User: The target is the YqbF C-terminal domain-containing protein from Bacillaceae.
Target sequence: MPKVQYKSKEGALHIGGGHFFYPNDPVEVSVEEKEQLLADYGEYLEEVLTPELHTKATLKKLNKEQQEAIIAQFDGDPVTPRNEEERITLILDLQEKKAAE
Starting binder, the first incumbent: GFRYARAVLSVRKKSPEFIEAVKEFLIDFLGDEGDLSPEMKDRIKEVYLKVRDNKAEFKLYFEDGTWILIVVNLKKYPNYYDYIENLVEKYFNQ

The two are predicted to dock like this:
């Protein structure tokens, strides 16, 4: 499910209807709710993208383009790896670093 | 006028009269499920009301330095437009 949070680093946001948002505290919402919230309150709210956690087995099922997109999603350089093994290793390393944050 | 203007209008005051007027509005807007607790309302030190772009922003500063932002989207709640306009006009004067 998509997630939405308050853009601000401080305070809290209340928009009526019992909806509270806090800094760095993503709230799970339906796709329809996300679209409405961002359309109506986009200057205060942002979508939080949570990258999927991958394994070597799941990554091997993906093609080069899909693996490169995952590298970019984790803020890596998708053109640095020379082959699939290097791409998979990079993805797993980036995931481990992101989980440790 | 105010209804069609994109100008920013704002009031920022610690006066008990203004704070009570804002509390009365928030009871109506937030309803039972979203209203602030009596304890939170008693700790409001200052209110900043800002109206722009069809939104009314009520920033409630508490005694401990924290704050809450309450946003009324006037496109979704046009019935509050006249009340909020009157609130700004009443308390904007020096």
């Amino acid at each position: 499910m998509p997630k939405v949070q308050y853009k601000s680093k401080e305070g809290a946001l209340h928009i009526g209807g019992g909806h509270f948002f806090y800094p760095n505290d993503p709230v799970e919402v339906s796709v329809e709710e996300k679209e409405q919230l961002l359309a109506d309150y986009g200057e205060y709210l942002e979508e939080v993208l949570t990258p999927e956690l991958h394994t070597k087995a799941t990554l091997k099922k993906l093609n080069k383009e899909q693996q490169e997109a995952i590298i970019a999603q984790f803020d890596g350089d998708p053109v640095t790896p020379r082959n699939e093994e290097e791409r998979i290793t990079l993805i797993l390393d980036l995931q481990e670093k992101k989980a440790a944050e | 006028g105010f209804r069609y203007a994109r100008a920013v209008l704002s009031v920022r005051k610690k006066s008990p009269e203004f704070i009570e007027a804002v509390k009365e509005f928030l009871i109506d807007f937030l309803g039972d499920e979203g209203d602030l607790s009596p304890e939170m309302k008693d700790r409001i030190k200052e209110v900043y009301l800002k109206v722009r772009d069809n939104k009314a922003e009520f920033k409630l500063y508490f005694e401990d330095g924290t704050w809450i932002l309450i946003v009324v989207n006037l496109k979704k709640y046009p019935n509050y437009y006249d009340y909020i306009e009157n609130l700004v006009e009443k308390y904007f004067n020096q």
Every verdict on binding here rests on a computed interface score, and the structures are modelled too; nothing has been measured. The first candidate is I70Q + K76E, with Ile70 in the binder's strand 4 and Lys76 in a loop. What does it do to the binder's predicted affinity for the target?

Expert: It lowers it by a large margin, according to the prediction, so the starting design stays the incumbent. There, the binder's Lys76 forms a salt bridge with the target's Asp40, while Ile70 only grazes the target's His14. With both replacements, neither residue can be placed reliably. Glu76 would set negative charge against Asp40, a likely part of the trouble, though the pair can't be separated.

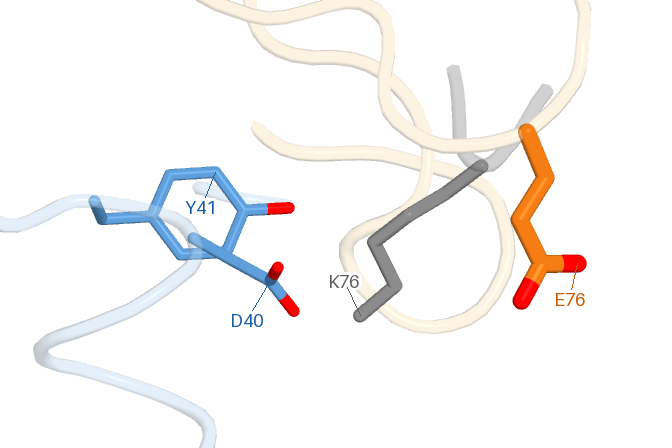
Close-up of K76E laid onto the earlier design's pose, with the old side chain in gray, the new one in orange and the target's Asp40 and Tyr41 in blue. Dashes in these pictures mark polar contacts in a single prediction; a bond that most other predictions lack is treated as absent in the text.

User: Next is E57P, in the binder's strand 3. Should it be considered a downgrade from the incumbent?

Expert: Yes, a severe downgrade by prediction, and the incumbent is kept. Glu57 lies near the target's Glu43, an awkward match of like charges, but it also hydrogen-bonds to Tyr44 and rests against that ring. Pro57 has no dependable position in the model. Proline can't offer that side-chain hydrogen bond and often disturbs strands, which probably explains the drop.

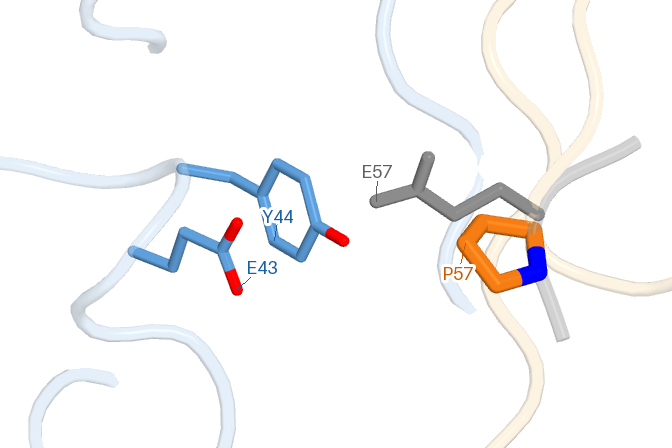
Close-up of E57P with the target's Glu43 and Tyr44.

User: Can W67V, in strand 4, be regarded as beneficial for engagement of the target?

Expert: Yes, it is predicted to be beneficial, and W67V becomes the incumbent. Trp67 lies against the target's Tyr6, Glu10 and Gly11 and pairs backbone to backbone with Ala12; Val67 makes only light contact with Gly11 and Ala12. Elsewhere, the binder's Ile70 now rests on His14 and its Val71 on Leu13, while Gly34 and Asn73 each lose a hydrogen bond, to His14 and Asp40. Perhaps this spot simply doesn't need a large aromatic side chain.

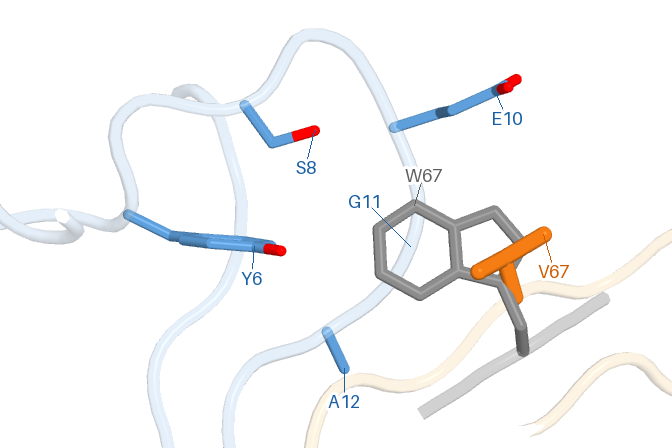
Close-up of W67V with the target's Tyr6, Ser8, Glu10, Gly11 and Ala12.

User: Now L69A, also in strand 4. How does it affect the binder's affinity?

Expert: Affinity is predicted to decrease, so the incumbent stands. Leu69 pairs through its backbone with the target's Ala12 and His14, and its side chain nestles against Leu13 and Tyr44. Ala69 keeps the backbone pairing but loses both side-chain contacts. The binder's Lys55 and Lys76 also let go of Tyr44 and Asp40. Alanine is probably too small to fill this greasy site.

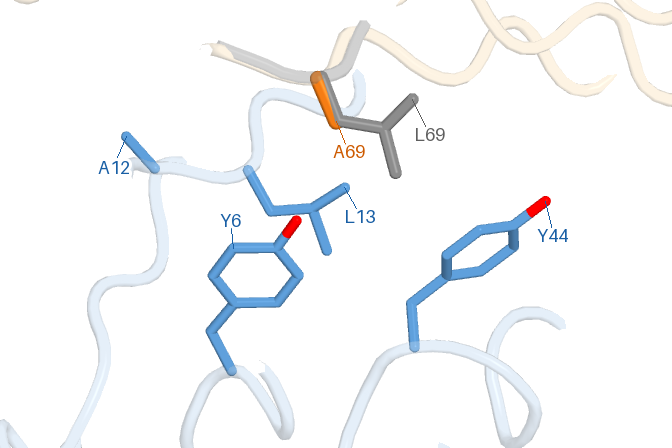
Close-up of L69A with the target's Tyr6, Ala12, Leu13 and Tyr44.

User: Would K55R + I70T, in strands 3 and 4, tighten or loosen the grip on the target?

Expert: Tighten it, the model predicts, and the pair is carried forward. Lys55 reaches the backbone of the target's Asp40 and lies against Tyr44. Arg55 gives up the Asp40 bond, keeps Tyr44, adding a hydrogen bond to it, and forms a salt bridge with Glu43. Thr70 still touches His14, as Ile70 did. In helix 1, Phe29 and Leu30 gain backbone pairing with Gly17 and Gly18. The new salt bridge plausibly helps, but the gain belongs to the pair.

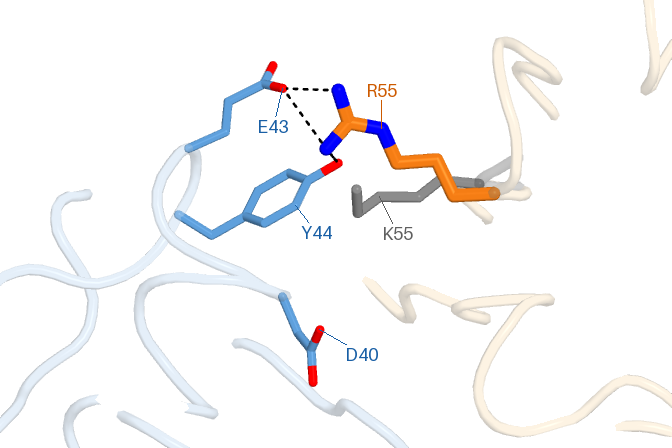
Close-up of K55R with the target's Asp40, Glu43 and Tyr44.

User: What would you expect F29Y + E57Q to do to the strength of binding? Phe29 is in helix 1, Glu57 in strand 3.

Expert: Probably weaken it greatly, by prediction; the incumbent stays. Phe29 sits against the target's His14, Ile15 and Gly16, and Tyr29 holds no lasting contact. Gln57 keeps Glu57's contacts with Tyr44 and sheds the like charge near Glu43. The binder's Leu30 and Leu36 also come away from Phe20. Tyrosine's extra polar group may suit the Phe29 site poorly, but neither replacement was judged alone.

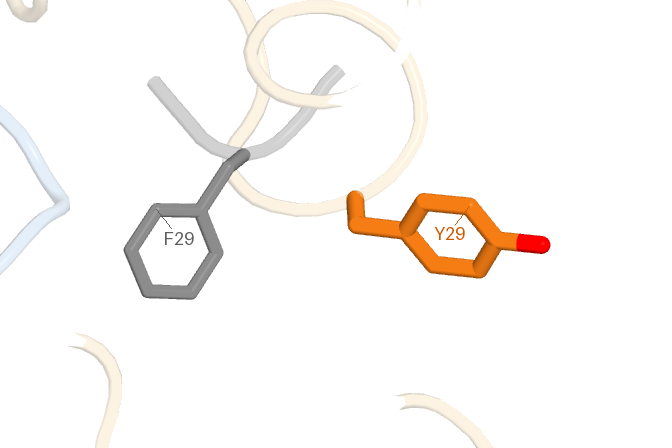
Close-up of F29Y, with the old binder laid onto the new pose and no target residue near enough to draw.

User: What does R55D + V71I, in strands 3 and 4, do to predicted affinity?

Expert: It lowers it sharply in the prediction, and the incumbent is unchanged. Arg55 has its salt bridge with the target's Glu43, while Val71 pairs by backbone with His14 and rests on Tyr41 and Tyr44. Neither new residue is placed with confidence. Asp55 would bring negative charge towards Glu43, a likely source of repulsion, though the share owed to Ile71 is unknown.

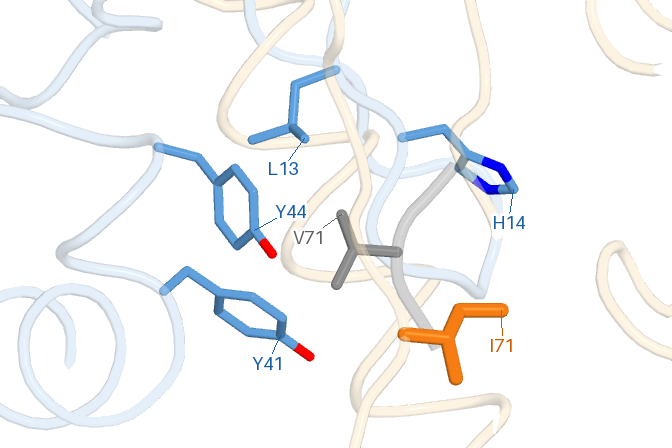
Close-up of V71I laid onto the earlier design's pose, with the target's Leu13, His14, Tyr41 and Tyr44.

User: Is R6N + K45E a downgrade from the incumbent? Arg6 is in a loop, Lys45 in strand 2.

Expert: No, it is a predicted upgrade, and it becomes the incumbent. None of these residues, old or new, holds a lasting contact with the target. The only other change listed is a loss: the binder's Asp35 no longer rests on the target's Phe20. The contacts therefore don't explain the gain.

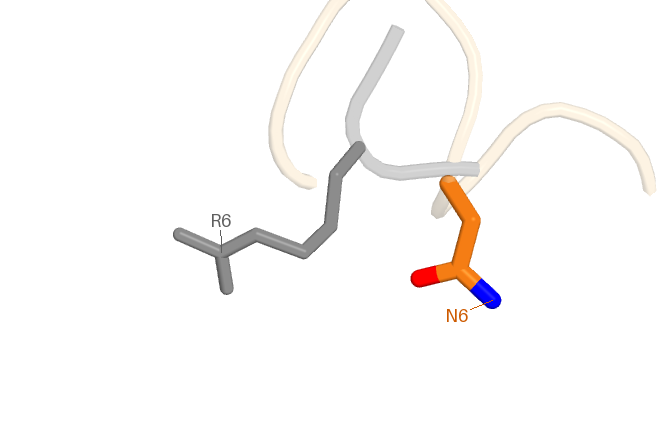
Close-up of R6N, with no target residue near enough to draw.

User: Can K76R, in the loop after strand 4, be regarded as beneficial?

Expert: No, it is predicted to be inconsequential, and the incumbent is retained. Lys76 has its salt bridge with the target's Asp40; Arg76 trades that for faint contact with Gln36 and Tyr41, while the binder's Ser37 picks up Phe20. Both side chains are positively charged, which may be why so little changes.

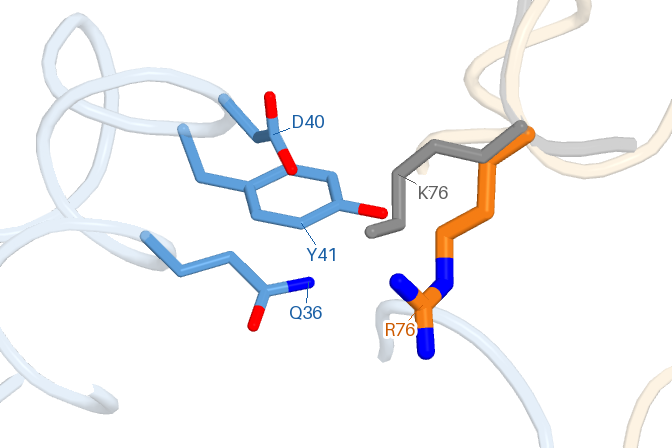
Close-up of K76R with the target's Gln36, Asp40 and Tyr41.

User: And I68V, in strand 4: what is its effect on affinity?

Expert: Affinity is predicted to decrease, so the incumbent holds. Ile68 lies snugly against the target's Ala12 and Phe20, whereas Val68 makes only glancing contact with them and with His14. The slightly smaller side chain may fill the space less well.

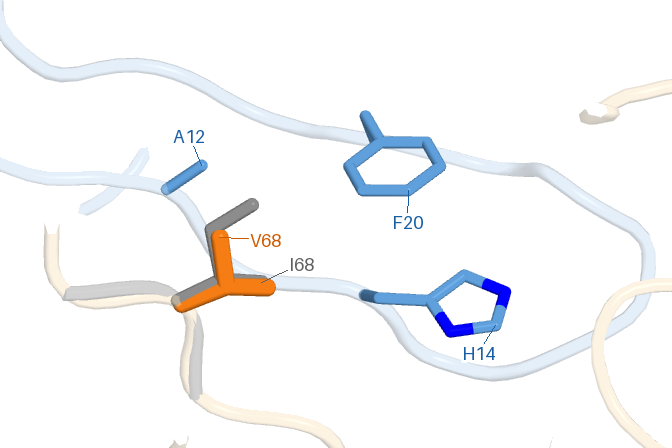
Close-up of I68V with the target's Ala12, His14 and Phe20.

User: Would F29Y + L69K, in helix 1 and strand 4, tighten or loosen the grip?

Expert: Loosen it badly, the prediction says; the incumbent remains. Phe29 covers the target's His14, Ile15 and Gly16, and Leu69 sits on Leu13 and Tyr44. Both replacements lack a reliable position. A charged lysine is a doubtful substitute for a greasy leucine beside Leu13, but Tyr29 may share the blame.

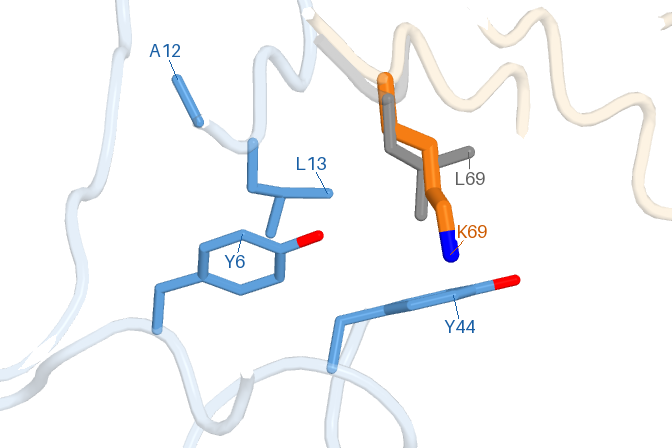
Close-up of L69K with the target's Tyr6, Ala12, Leu13 and Tyr44.

User: What would you expect of R55A + L69Q, in strands 3 and 4?

Expert: Probably much weaker binding, by prediction, and no change of incumbent. Arg55 bonds to the target's Glu43 and Tyr44; Leu69 covers Leu13 and Tyr44. Neither Ala55 nor Gln69 is placed dependably. Alanine removes the positive charge and glutamine puts a polar group in a greasy site, so either could contribute.

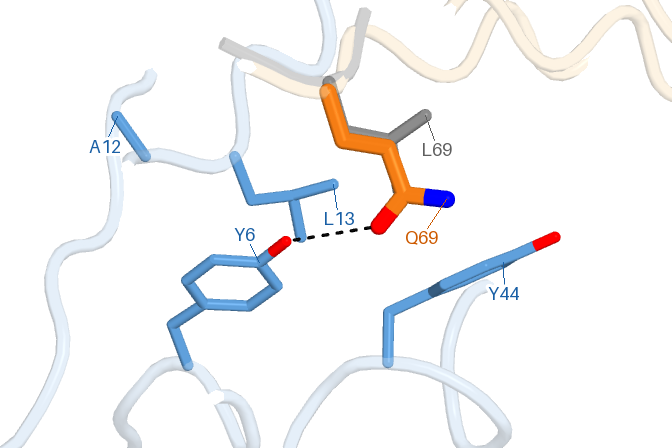
Close-up of L69Q with the target's Tyr6, Ala12, Leu13 and Tyr44.

User: What does K14R, in a loop, do to the binder's affinity?

Expert: Nothing meaningful; predicted affinity holds steady, and the incumbent is kept. Neither Lys14 nor Arg14 has a lasting contact with the target, and the charge is the same, so a flat result is unsurprising.

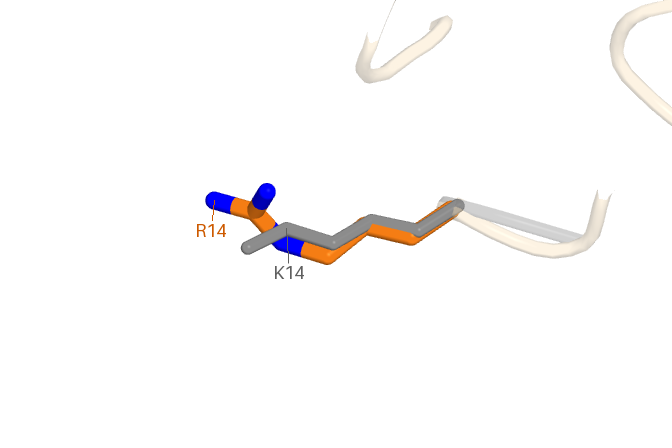
Close-up of K14R, with no target residue near enough to draw.

User: Is F29E + V71A, in helix 1 and strand 4, a downgrade?

Expert: Yes, a large one by prediction, and the incumbent stays. Phe29 touches the target's His14, Ile15 and Gly16; Val71 touches Tyr41 and Tyr44. Neither replacement can be located with confidence. Glu29 swaps an aromatic ring for a charge and Ala71 offers less surface, so both are suspects.

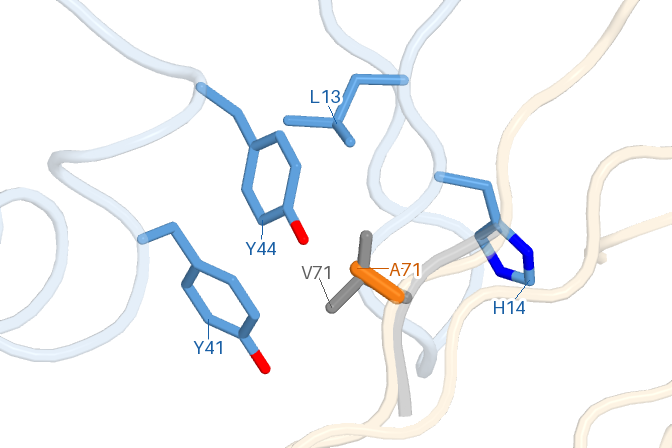
Close-up of V71A with the target's Leu13, His14, Tyr41 and Tyr44.

User: I68V returns, now as K13M + I68V, with Lys13 in strand 1. Is it beneficial?

Expert: No, it is predicted to be inconsequential, so the incumbent is kept. Val68 again has weaker contact with the target's Ala12 and Phe20 than Ile68, and residue 13 has no lasting contact either way. The binder's Ser37 and Lys76 gain Phe20 and Tyr41, which may offset the loss. Met13's part is unclear.

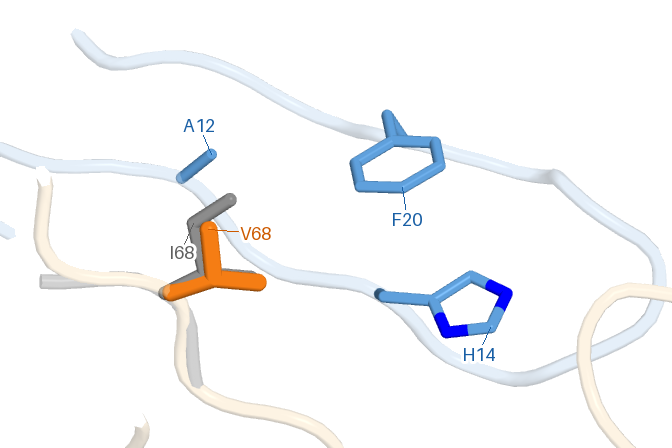
Close-up of I68V, from the candidate paired with K13M, with the target's Ala12, His14 and Phe20.

User: Last, V67F in strand 4. How does it affect affinity?

Expert: Affinity is predicted to fall steeply, and the incumbent stands. Val67 pairs by backbone with the target's Ala12, while Phe67 has no trustworthy position. A bulky aromatic again looks unsuited here, in line with valine's predicted advantage over tryptophan.

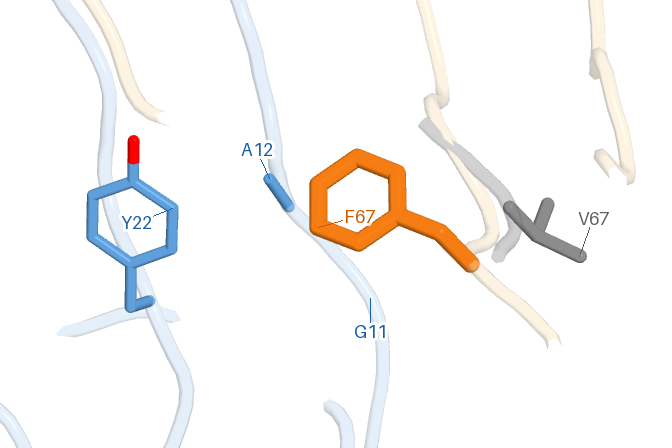
Close-up of V67F with the target's Gly11, Ala12 and Tyr22.

User: Which design is best overall, and how does it compare with the start?

Expert: It is the incumbent carrying W67V, K55R + I70T and R6N + K45E, predicted to bind far better than the start.
Final binder sequence: GFRYANAVLSVRKKSPEFIEAVKEFLIDFLGDEGDLSPEMKDRIEEVYLKVRDNRAEFKLYFEDGTVILTVVNLKKYPNYYDYIENLVEKYFNQ

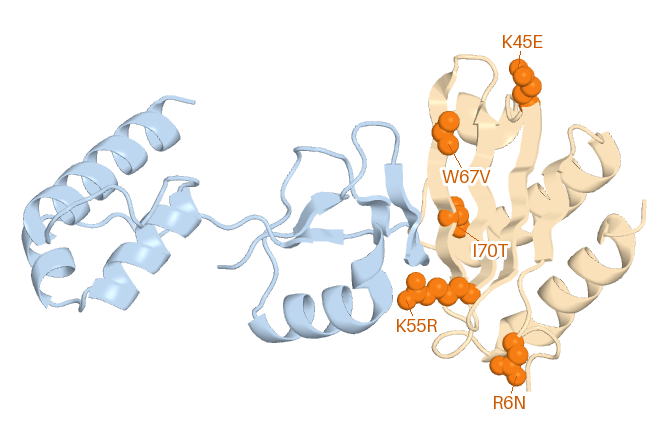
The whole final complex, target in pale blue and binder in pale orange, with the side chains that differ from the start as orange spheres.

User: So what does this target want from a binder?

Expert: The predictions favor a strand 4 that pairs with the target's Ala12 and His14 and carries fitted, greasy side chains. Position 67 wants a modest one: valine beats both tryptophan and phenylalanine. Position 69 wants leucine; alanine alone costs affinity, and lysine and glutamine fail in company. Isoleucine at 68 looks better than valine, though that cost vanishes alongside K13M. Valine at 71 is the safe choice, as its alternatives were only tried in failing pairs.

Around the strand, positive charge suits the target's acidic Asp40 and Glu43. Lysine or arginine serves at 76, and arginine at 55 is favored, though it arrived with Thr70. Phe29 is worth keeping against His14, Ile15 and Gly16, although tyrosine and glutamate there were never tested alone. Glu57 earns its place through Tyr44, despite Glu43 nearby.

Avoid proline at 57, large aromatics at 67 and, more tentatively, new negative charge at 55 or 76. Away from the interface, K14R changes nothing, yet R6N + K45E helps for reasons the contacts don't show.